Side-chain replacements in a minibinder against CnrH

The target is the RNA polymerase sigma factor CnrH from Alphaproteobacteria.

Target sequence: MVETEAMGCERSDSALVAAAKDGDRAAFAQLLERHYGRIHRIAWRSIGSPEDAEDIAQDICCALVTKLVGFRGDAKFTTWLTGVALNACRDHLRRRQSQNRLMQGAANLAALTPGPDGRDLYRRSWIASDLAALDDTLRETVILVAGEEMSHAEAAEVLGVAESTVSWRMHQARRKLKEERSDEDGS

Starting binder sequence: MSDDELDSLVKFFADIIFSPLNKHMGKKSPEGKERSKKRMKRLLRKELKDFFGKLDDDDEDDD

In silico complex, binder last:
Amino acid sequence: MVETEAMGCERSDSALVAAAKDGDRAAFAQLLERHYGRIHRIAWRSIGSPEDAEDIAQDICCALVTKLVGFRGDAKFTTWLTGVALNACRDHLRRRQSQNRLMQGAANLAALTPGPDGRDLYRRSWIASDLAALDDTLRETVILVAGEEMSHAEAAEVLGVAESTVSWRMHQARRKLKEERSDEDGS
Amino acid sequence: MSDDELDSLVKFFADIIFSPLNKHMGKKSPEGKERSKKRMKRLLRKELKDFFGKLDDDDEDDD
């Protein structure tokens, strides 16, 4: 008991994953608690609805019960986890469209403040409404690189694209974000 | 796997997931938390049923 909780504060994600795969409930719970803020932040920025983002974050945690067996440790756990989270967000967005409940995500996101964990937009001063102005592809890239502090190589791994594609997308996203924030200021 | 066994696993993982994560969402209304928990149990049931169905493909009851 103590070893899983206390050691979890110092144990790597890989060690916690290995223990969780062996049935260590505390290790699994610790992974979730450690990374829930990241999961929720990704969902919040992808979905734009606080109620939906919370539900999706929980859905991701539920999916980890079975998906964890597929993590092999070739990459950082956070890189892998972020891919799982983005896939769940994409699935949610597709369901929302299919059910004819596609809401104006940009408007909902603009009305929402930083995510519930208080760590927002990563010191960049851009806000949730800025992310809503991007198409899904650019938004995902910005979430990974700027929001989750991934290198372009790590983001490329998550997105399944070339590193240069990530760099190009970040350039395009920055141009579009500058345009949206000050379309009258000559950005 | 029987429905009773599946229900037991769902409750087991729901406790593991919901309790620590509830600390991060403690400001939600009781109604919102209950809706989230019900939704979580439904998803867990699907995930576990799909996972065990994939392993042996014969499920006690054929979803």
């Amino acid at each position: 008991m103590v070893e899983t909780e206390a050691m979890g504060c110092e144990r790597s994600d890989s060690a916690l994953v290995a223990a969780a795969k062996d049935g260590d409930r505390a290790a699994f719970a610790q992974l979730l608690e450690r990374h829930y803020g990241r999961i929720h932040r990704i969902a919040w920025r992808s979905i734009g609805s606080p109620e939906d983002a919370e539900d999706i974050a929980q859905d991701i945690c539920c999916a980890l019960v079975t998906k964890l067996v597929g993590f092999r440790g070739d990459a950082k756990f956070t890189t892998w986890l972020t891919g799982v989270a983005l896939n769940a967000c994409r699935d949610h967005l597709r369901r929302r469209q299919s059910q004819n409940r596609l809401m104006q995500g940009a408007a909902n996101l603009a009305a929402l403040t930083p995510g519930p964990d208080g760590r927002d937009l990563y010191r960049r001063s851009w806000i949730a409404s800025d992310l809503a102005a991007l198409d899904d592809t650019l938004r995902e890239t910005v979430i990974l690189v700027a929001g989750e502090e991934m290198s372009h190589a790590e983001a490329a791994e998550v997105l399944g694209v070339a590193e240069s594609t990530v760099s190009w997308r970040m350039h395009q996203a920055r141009r579009k974000l500058k345009e949206e924030r000050s379309d009258e200021d000559g950005s | 796997m029987s429905d009773d066994e599946l229900d037991s696993l769902v409750k087991f993982f729901a406790d593991i997931i919901f309790s620590p994560l509830n600390k991060h969402m403690g400001k939600k209304s009781p109604e919102g938390k209950e809706r989230s928990k019900k939704r979580m149990k439904r998803l867990l049931r699907k995930e576990l049923k799909d996972f065990f169905g994939k392993l042996d493909d014969d499920d006690e009851d054929d979803d």

All structures and outcomes here are computed rather than measured, and real binding may differ.

1. The first trial changes binder Ile16 to Thr and His24 to Phe, both in helix 1. Ile16 rests against target Arg25, Phe28 and Ala29, and His24 against target Tyr36. The pair is predicted to strengthen binding and becomes the current lead. Thr16 gives up Ala29 but hydrogen-bonds to Arg25, while Phe24 keeps Tyr36 and, along with binder Lys23, reaches target Glu33. Either the hydroxyl or the larger, less polar ring could be responsible.

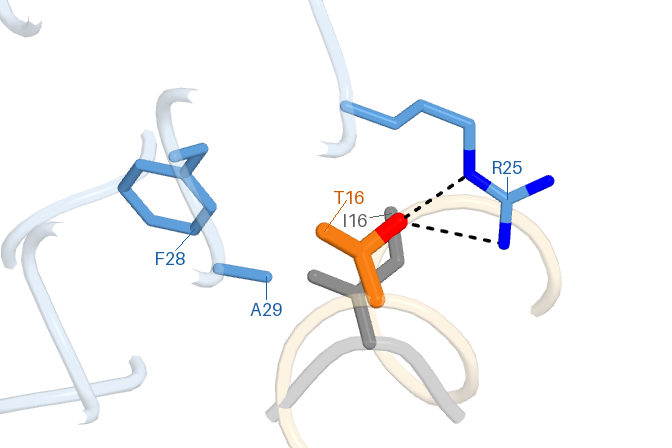
Ile16 to Thr near target Arg25, Phe28 and Ala29, with the old side chain gray, the new one orange and target residues blue. Throughout, dashed lines are the polar contacts of just the one model drawn; the text counts only contacts that most of the models share.

2. Phe12 to Glu and Thr16 to Asp place acids beside target Arg25, which both old residues touch. The variant comes out behind in the prediction. Both acids form salt bridges with Arg25, but Asp16 loses the threonine's contact with target Phe28. A carboxylate may be costly to shield from water at this partly nonpolar spot.

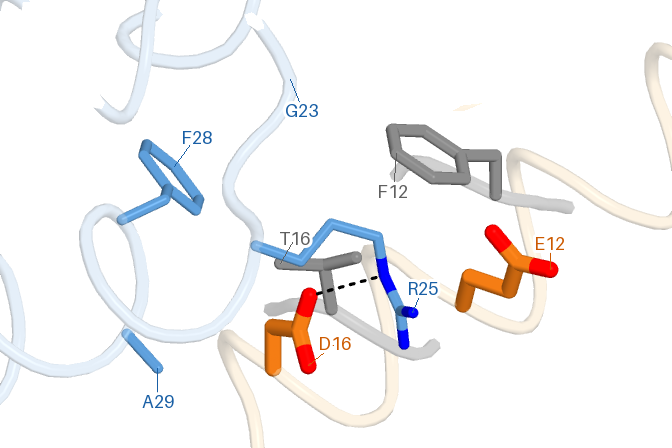
Thr16 to Asp and Phe12 to Glu beside target Arg25, Phe28 and Ala29.

3. This trial combines Leu21 to Phe in helix 1 with Leu48 to Ala and Phe51 to Tyr in helix 2. Leu21 touches target Tyr36 and Cys61, Leu48 grazes target Val65 and Thr66, and Phe51 meets target Thr66 and Val69. The set is computed to be highly unfavorable. No reliable bound arrangement emerges, so crowding at position 21 or lost packing at 48 is only conjecture.

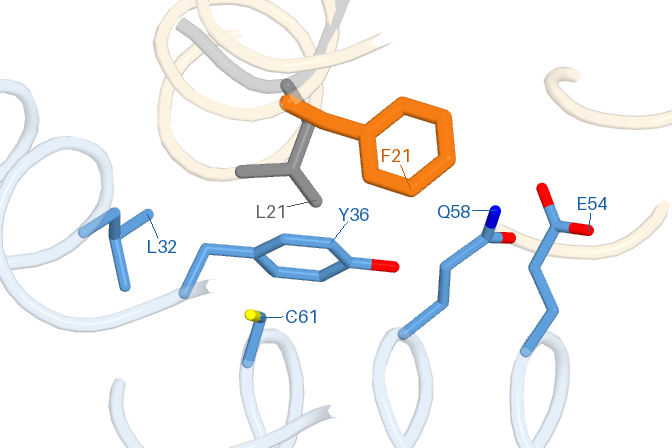
Leu21 to Phe, laid onto the earlier design's pose, near target Tyr36, Gln58 and Cys61.

4. Arg39 to Trp, Leu43 to Phe and Glu47 to Tyr line helix 2 with rings. Arg39 hydrogen-bonds to the backbone of target Asp55 and pairs with target Asp59. Leu43 touches target Asp59 and Cys62, while Glu47 touches target Ala63 and hydrogen-bonds to target Thr66. The replacements are predicted to diminish binding greatly. The binder cannot be placed with confidence, perhaps because so much bulk fits this largely polar stretch poorly.

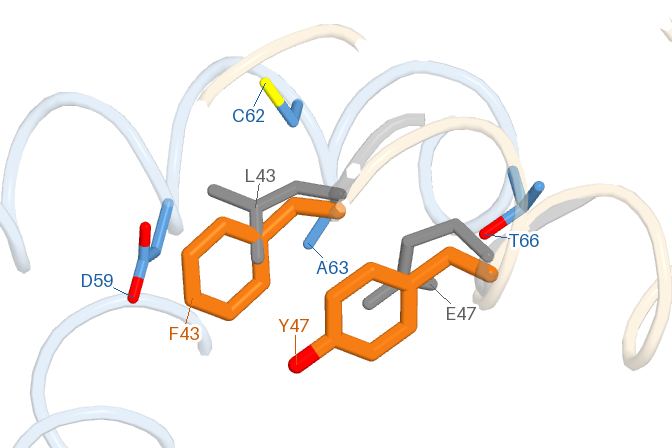
Glu47 to Tyr and Leu43 to Phe with target Asp59, Cys62, Ala63 and Thr66.

5. Helix 1 receives Phe13 to Leu, Asp15 to Ser and Lys23 to Asp. Phe13 contacts target Val65, Asp15 brushes target Arg25, and Lys23 forms a salt bridge with target Glu33. The prediction puts this variant far behind. Leu13 still reaches Val65, Ser15 has no lasting contact, and Asp23 sets a negative charge near Glu33. Repulsion replacing attraction is a likely cause, though losing the ring at 13 may contribute.

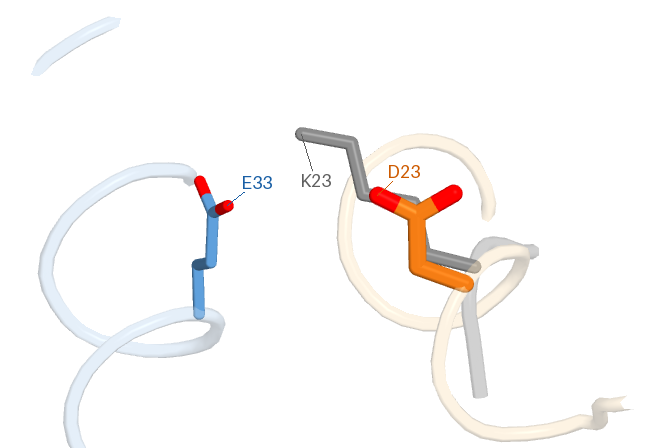
Lys23 to Asp beside target Glu33.

6. Phe13 to Tyr alters the ring against target Val65, and Thr16 to Ile restores the original residue beside target Arg25 and Phe28. Binding is predicted to weaken. Both positions keep these neighbors, but Ile16 cannot hydrogen-bond to Arg25 as threonine does. Position 16 may prefer the smaller, more polar residue, or the tyrosine hydroxyl may suit its nonpolar surroundings poorly.

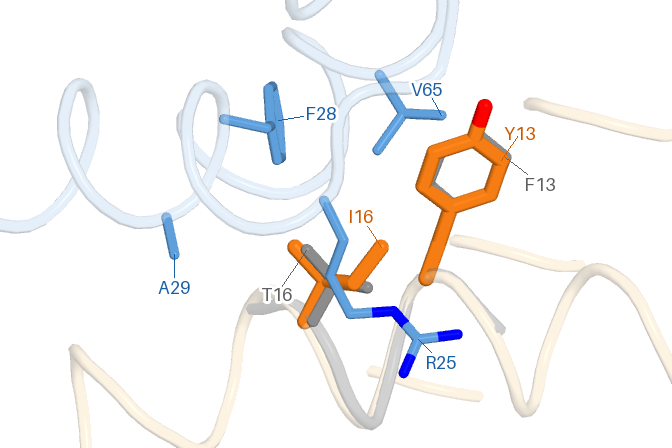
Thr16 to Ile and Phe13 to Tyr with target Arg25, Phe28 and Val65.

7. Next come Arg39 to Ala, facing target Asp55 and Asp59, and Leu48 to Met, at the fringe of target Val65 and Thr66. The pair is computed to be strongly unfavorable. Ala39 loses the arginine's contacts, and binder Lys23 no longer rests on target Glu33. Met48 settles against Val65, and binder Phe13, Thr16 and Ser36 gain contacts with target Phe28, Ala29 and Gln58, respectively. New contacts evidently do not guarantee improvement, and either replacement could be responsible.

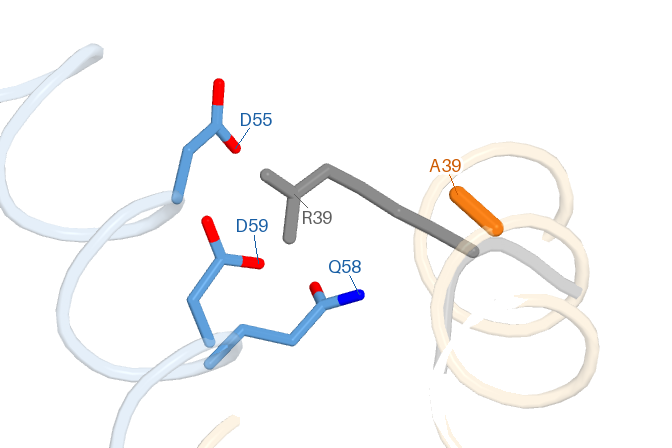
Arg39 to Ala near target Asp55, Gln58 and Asp59.

8. The same positions now take Arg39 to Asn and Leu48 to Val, shortening the side chains that face target Asp55 and Asp59 and target Val65 and Thr66. This variant falls far behind in the prediction, with no trustworthy pose to inspect. Asparagine and valine both favor helices less than the residues they replace, which might unsettle helix 2.

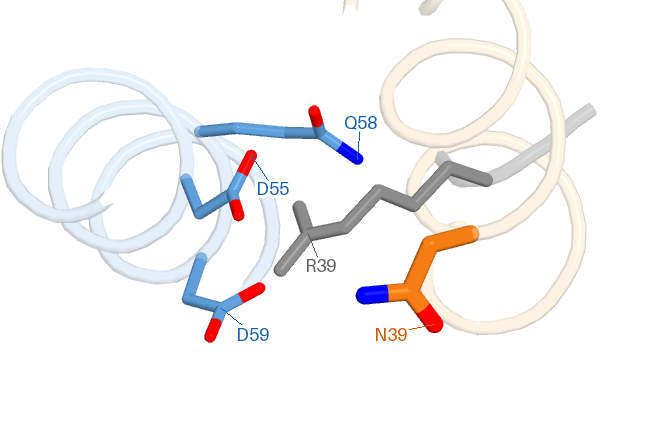
Arg39 to Asn near target Asp55, Gln58 and Asp59.

9. Phe12 to Glu returns, now with Glu47 to Arg and Gly53 to Asp. Phe12 lies against target Arg25, Glu47 meets target Ala63 and Thr66, and Gly53 has no consistent target contact. The set is predicted to boost binding and becomes the current lead. Glu12 forms a salt bridge with Arg25, while binder Thr16 loses its hydrogen bond there and gains target Ala29. Arg47 keeps Ala63 without the bond to Thr66, and Asp53 stays out of contact. The salt bridge plausibly helps, which would point to Asp16 as the liability in trial 2.

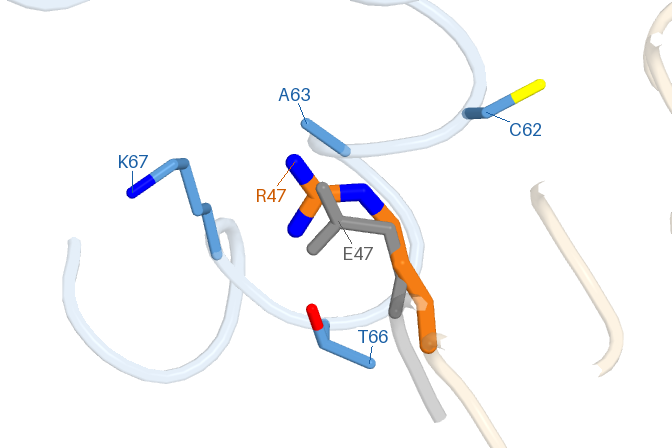
Glu47 to Arg with target Cys62, Ala63, Thr66 and Lys67.

10. Phe13 to Ile removes a ring touching target Arg25 and Val65, and Leu43 to Arg adds charge against target Asp59. Predicted binding weakens sharply. Ile13 keeps only Val65. Arg43 pairs with Asp59, but binder Arg39 shifts its salt bridge from there to target Asp55. The new charge may merely rearrange existing pairings while packing is lost at 13.

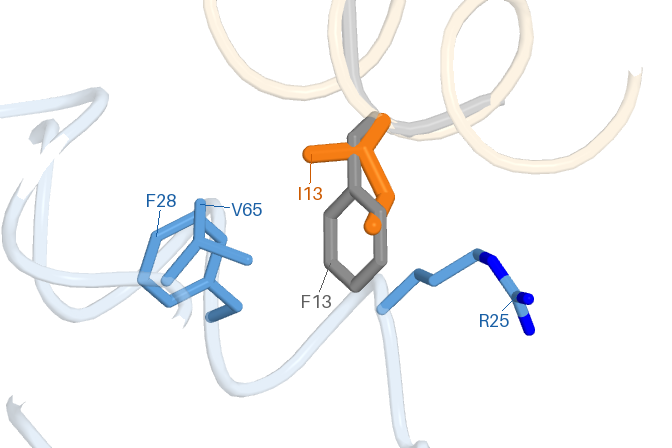
Phe13 to Ile among target Arg25, Phe28 and Val65.

11. Ile17 to Phe, Pro20 to Tyr and Leu44 to Trp enlarge residues on both helices. Ile17 sits among target Phe28, Leu32, Cys61 and Cys62, Pro20 on target Ala29 and Glu33, and Leu44 on target Cys62 and Val65. The combination is computed to be very unfavorable. Its placement on the target is uncertain, and one possibility is that the center of the interface lacks room for these rings.

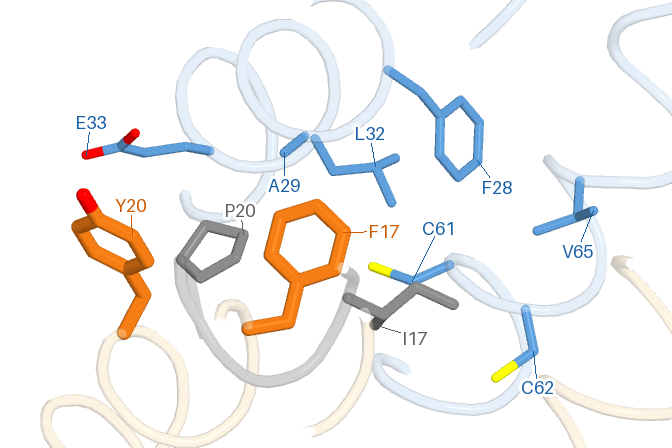
Ile17 to Phe and Pro20 to Tyr near target Phe28, Leu32, Glu33 and Cys61.

12. This trial makes Glu12 to Gln, Leu21 to Phe and Phe24 to Tyr. Glu12 pairs with target Arg25, Leu21 touches target Tyr36 and Cys61, and Phe24 also touches Tyr36. The variant comes out far behind in the prediction. Gln12 trades the salt bridge for a hydrogen bond, Phe21 exchanges Cys61 for target Gln58, and Tyr24 keeps Tyr36. Binder Thr16, Ile17 and Pro20 all lose some contact, suggesting that the ring at 21 displaces helix 1.

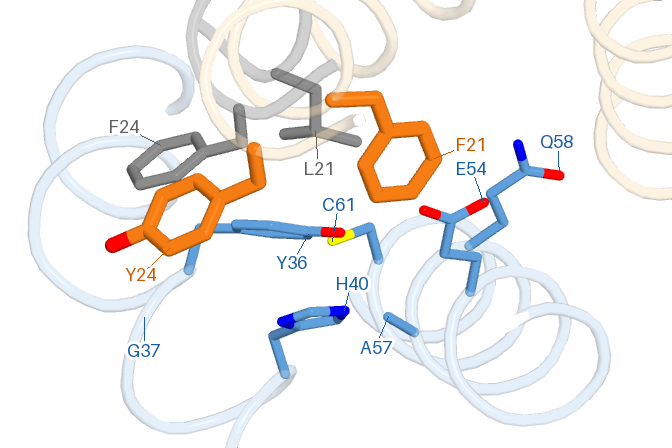
Leu21 to Phe and Phe24 to Tyr around target Tyr36, Gln58 and Cys61.

13. Pro20 to Val alters a residue on target Ala29 and Glu33, and binder Ser36 to Val alters one that skims target Gln58. The pair comes out ahead in the prediction and is carried forward as the current lead. Val20 adds target Leu32, while Val36 remains marginal. Binder Leu21 moves from target Cys61 to Gln58, and binder Arg39 loses its hydrogen bond to the target backbone. Added nonpolar contact and removal of a proline from helix 1 are plausible reasons, although Val36 may contribute.

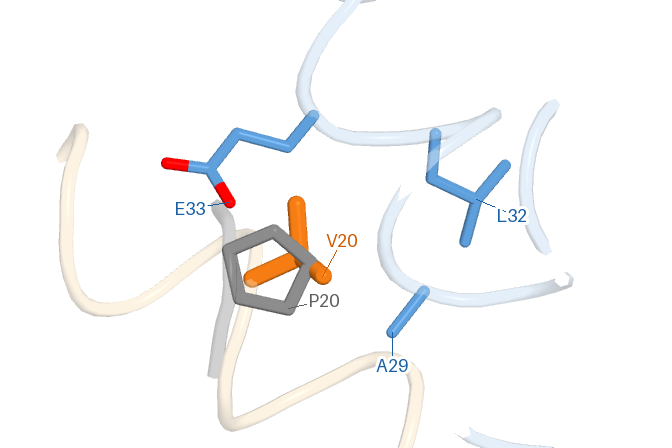
Pro20 to Val with target Ala29, Leu32 and Glu33.

14. Val20 to Tyr enlarges the residue on target Ala29, Leu32 and Glu33, while Phe51 to Ser shrinks the one on target Thr66. Together they are predicted to diminish binding severely. Ser51 still touches Thr66, but Tyr20 loses Leu32, and binder Lys23 loses its salt bridge to Glu33. The tyrosine may be too broad to fit without disturbing its neighbor.

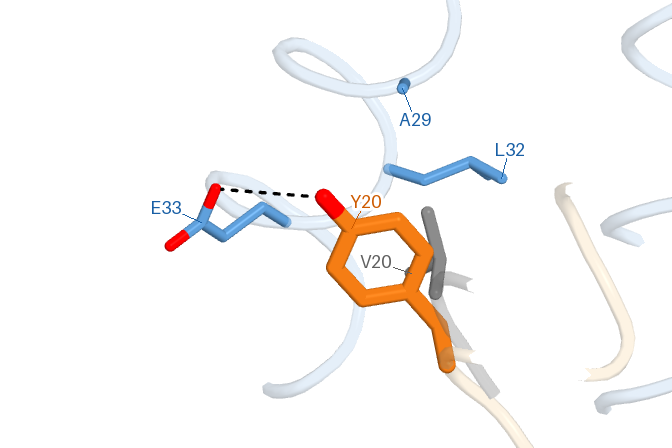
Val20 to Tyr with target Ala29, Leu32 and Glu33.

15. In helix 2, Leu44 to Ile reshapes the residue on target Cys62 and Val65, and Arg47 to Gln neutralizes the one on target Ala63. Predicted binding is essentially unchanged, so the current lead stays. Ile44 loses Val65, Gln47 hydrogen-bonds to target Thr66, and binder Phe51 gains target Val69. These changes may offset one another.

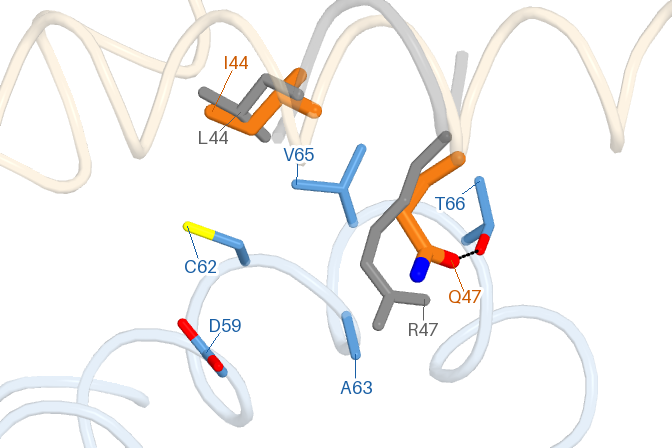
Arg47 to Gln and Leu44 to Ile near target Cys62, Ala63, Val65 and Thr66.

16. Val20 to Lys, Arg39 to Asp and Leu44 to Val come together. Val20 touches target Ala29, Leu32 and Glu33, Arg39 meets target Asp55 and Asp59, and Leu44 contacts target Cys62 and Val65. The computed effect is strongly unfavorable. Lys20 pairs with Glu33 but loses Leu32, and binder Lys23 no longer rests on Glu33. Asp39 has no stable contact, while Val44 keeps its partners. Lost nonpolar packing at 20 and an acid facing an acidic patch are both reasonable suspects.

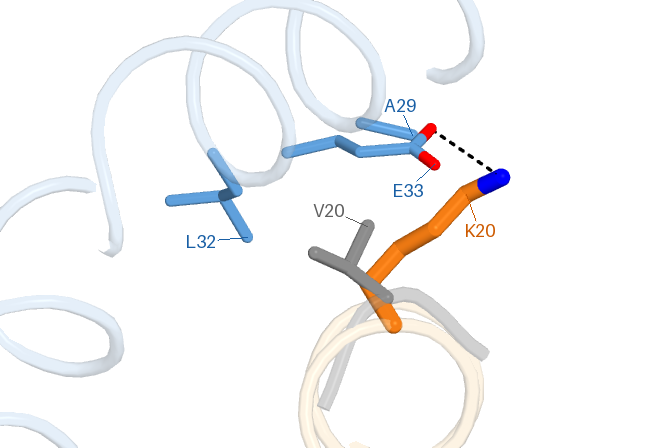
Val20 to Lys with target Ala29, Leu32 and Glu33.

17. Val20 to Met lengthens the side chain on target Ala29, Leu32 and Glu33, and Phe24 to Tyr adds a hydroxyl to the ring on target Tyr36. The prediction is about level with the current lead, which is retained. Met20 trades Ala29 for Tyr36 but keeps Leu32 and Glu33, and Tyr24 stays on Tyr36. A flexible nonpolar chain can apparently stand in for valine.

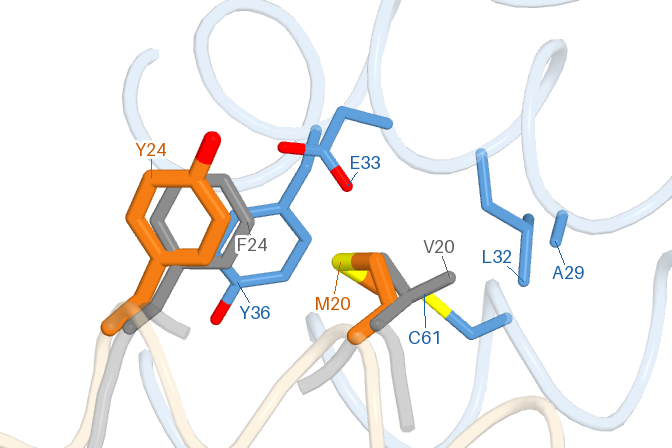
Val20 to Met and Phe24 to Tyr near target Ala29, Leu32, Glu33 and Tyr36.

18. Phe24 to Tyr, against target Tyr36, is now paired with Arg39 to Gln, against target Asp55 and Asp59. The pair is computed to be roughly neutral and is not carried forward. Tyr24 keeps Tyr36, Gln39 makes no persistent contact, and binder Phe51 gains target Val69. The Arg39 salt bridge therefore seems dispensable here, so earlier losses may reflect the particular substitutes or their accompanying replacements.

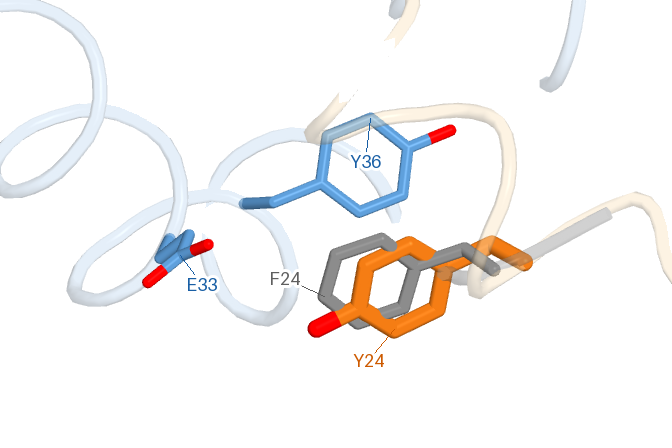
Phe24 to Tyr beside target Glu33 and Tyr36.

The best design overall comes from trial 13 and is far ahead of the start in the prediction. It carries Ile16 to Thr and His24 to Phe from trial 1; Phe12 to Glu, Glu47 to Arg and Gly53 to Asp from trial 9; and Pro20 to Val and Ser36 to Val from trial 13.

Final binder sequence: MSDDELDSLVKEFADTIFSVLNKFMGKKSPEGKERVKKRMKRLLRKRLKDFFDKLDDDDEDDD

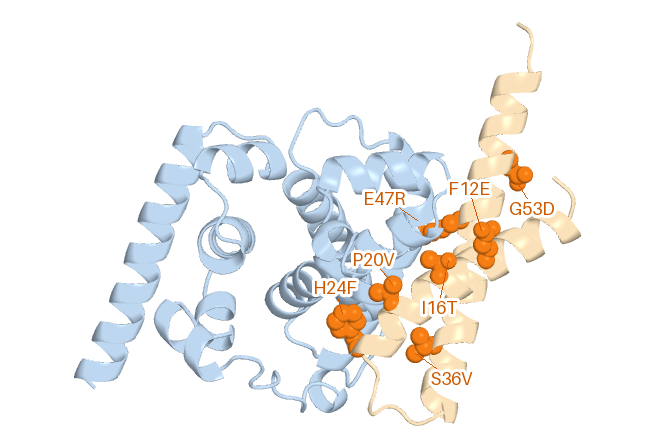
The final complex, with the target pale blue, the binder pale orange and side chains that differ from the start as orange spheres.

Because every trial combines replacements, preferences at single positions remain inferences. The predictions favor a nonpolar center of closely fitted side chains. Binder Phe13, Ile17, Met40, Leu44 and Leu48 cover target Phe28, Leu32, Cys61, Cys62 and Val65, with binder Phe51 on target Thr66. Binder position 20 appears to need a nonpolar residue that reaches target Leu32, such as valine or methionine. Target Tyr36 is well served by leucine at 21 and phenylalanine or tyrosine at 24.

Around this center, the predictions favor complementary polar residues: binder Glu12 and a small, uncharged Thr16 beside target Arg25, and binder Lys23 beside target Glu33. Binder positions 39 and 47 accept either arginine or glutamine.

The predictions disfavor designs that put aromatic rings at binder positions 17, 20, 21 or 44, or at 39, 43 and 47 together. They also disfavor designs that replace Phe13 or Leu48, place an acid at 16 beside target Phe28, or set acids at 23 or 39 against the target's own negative charges.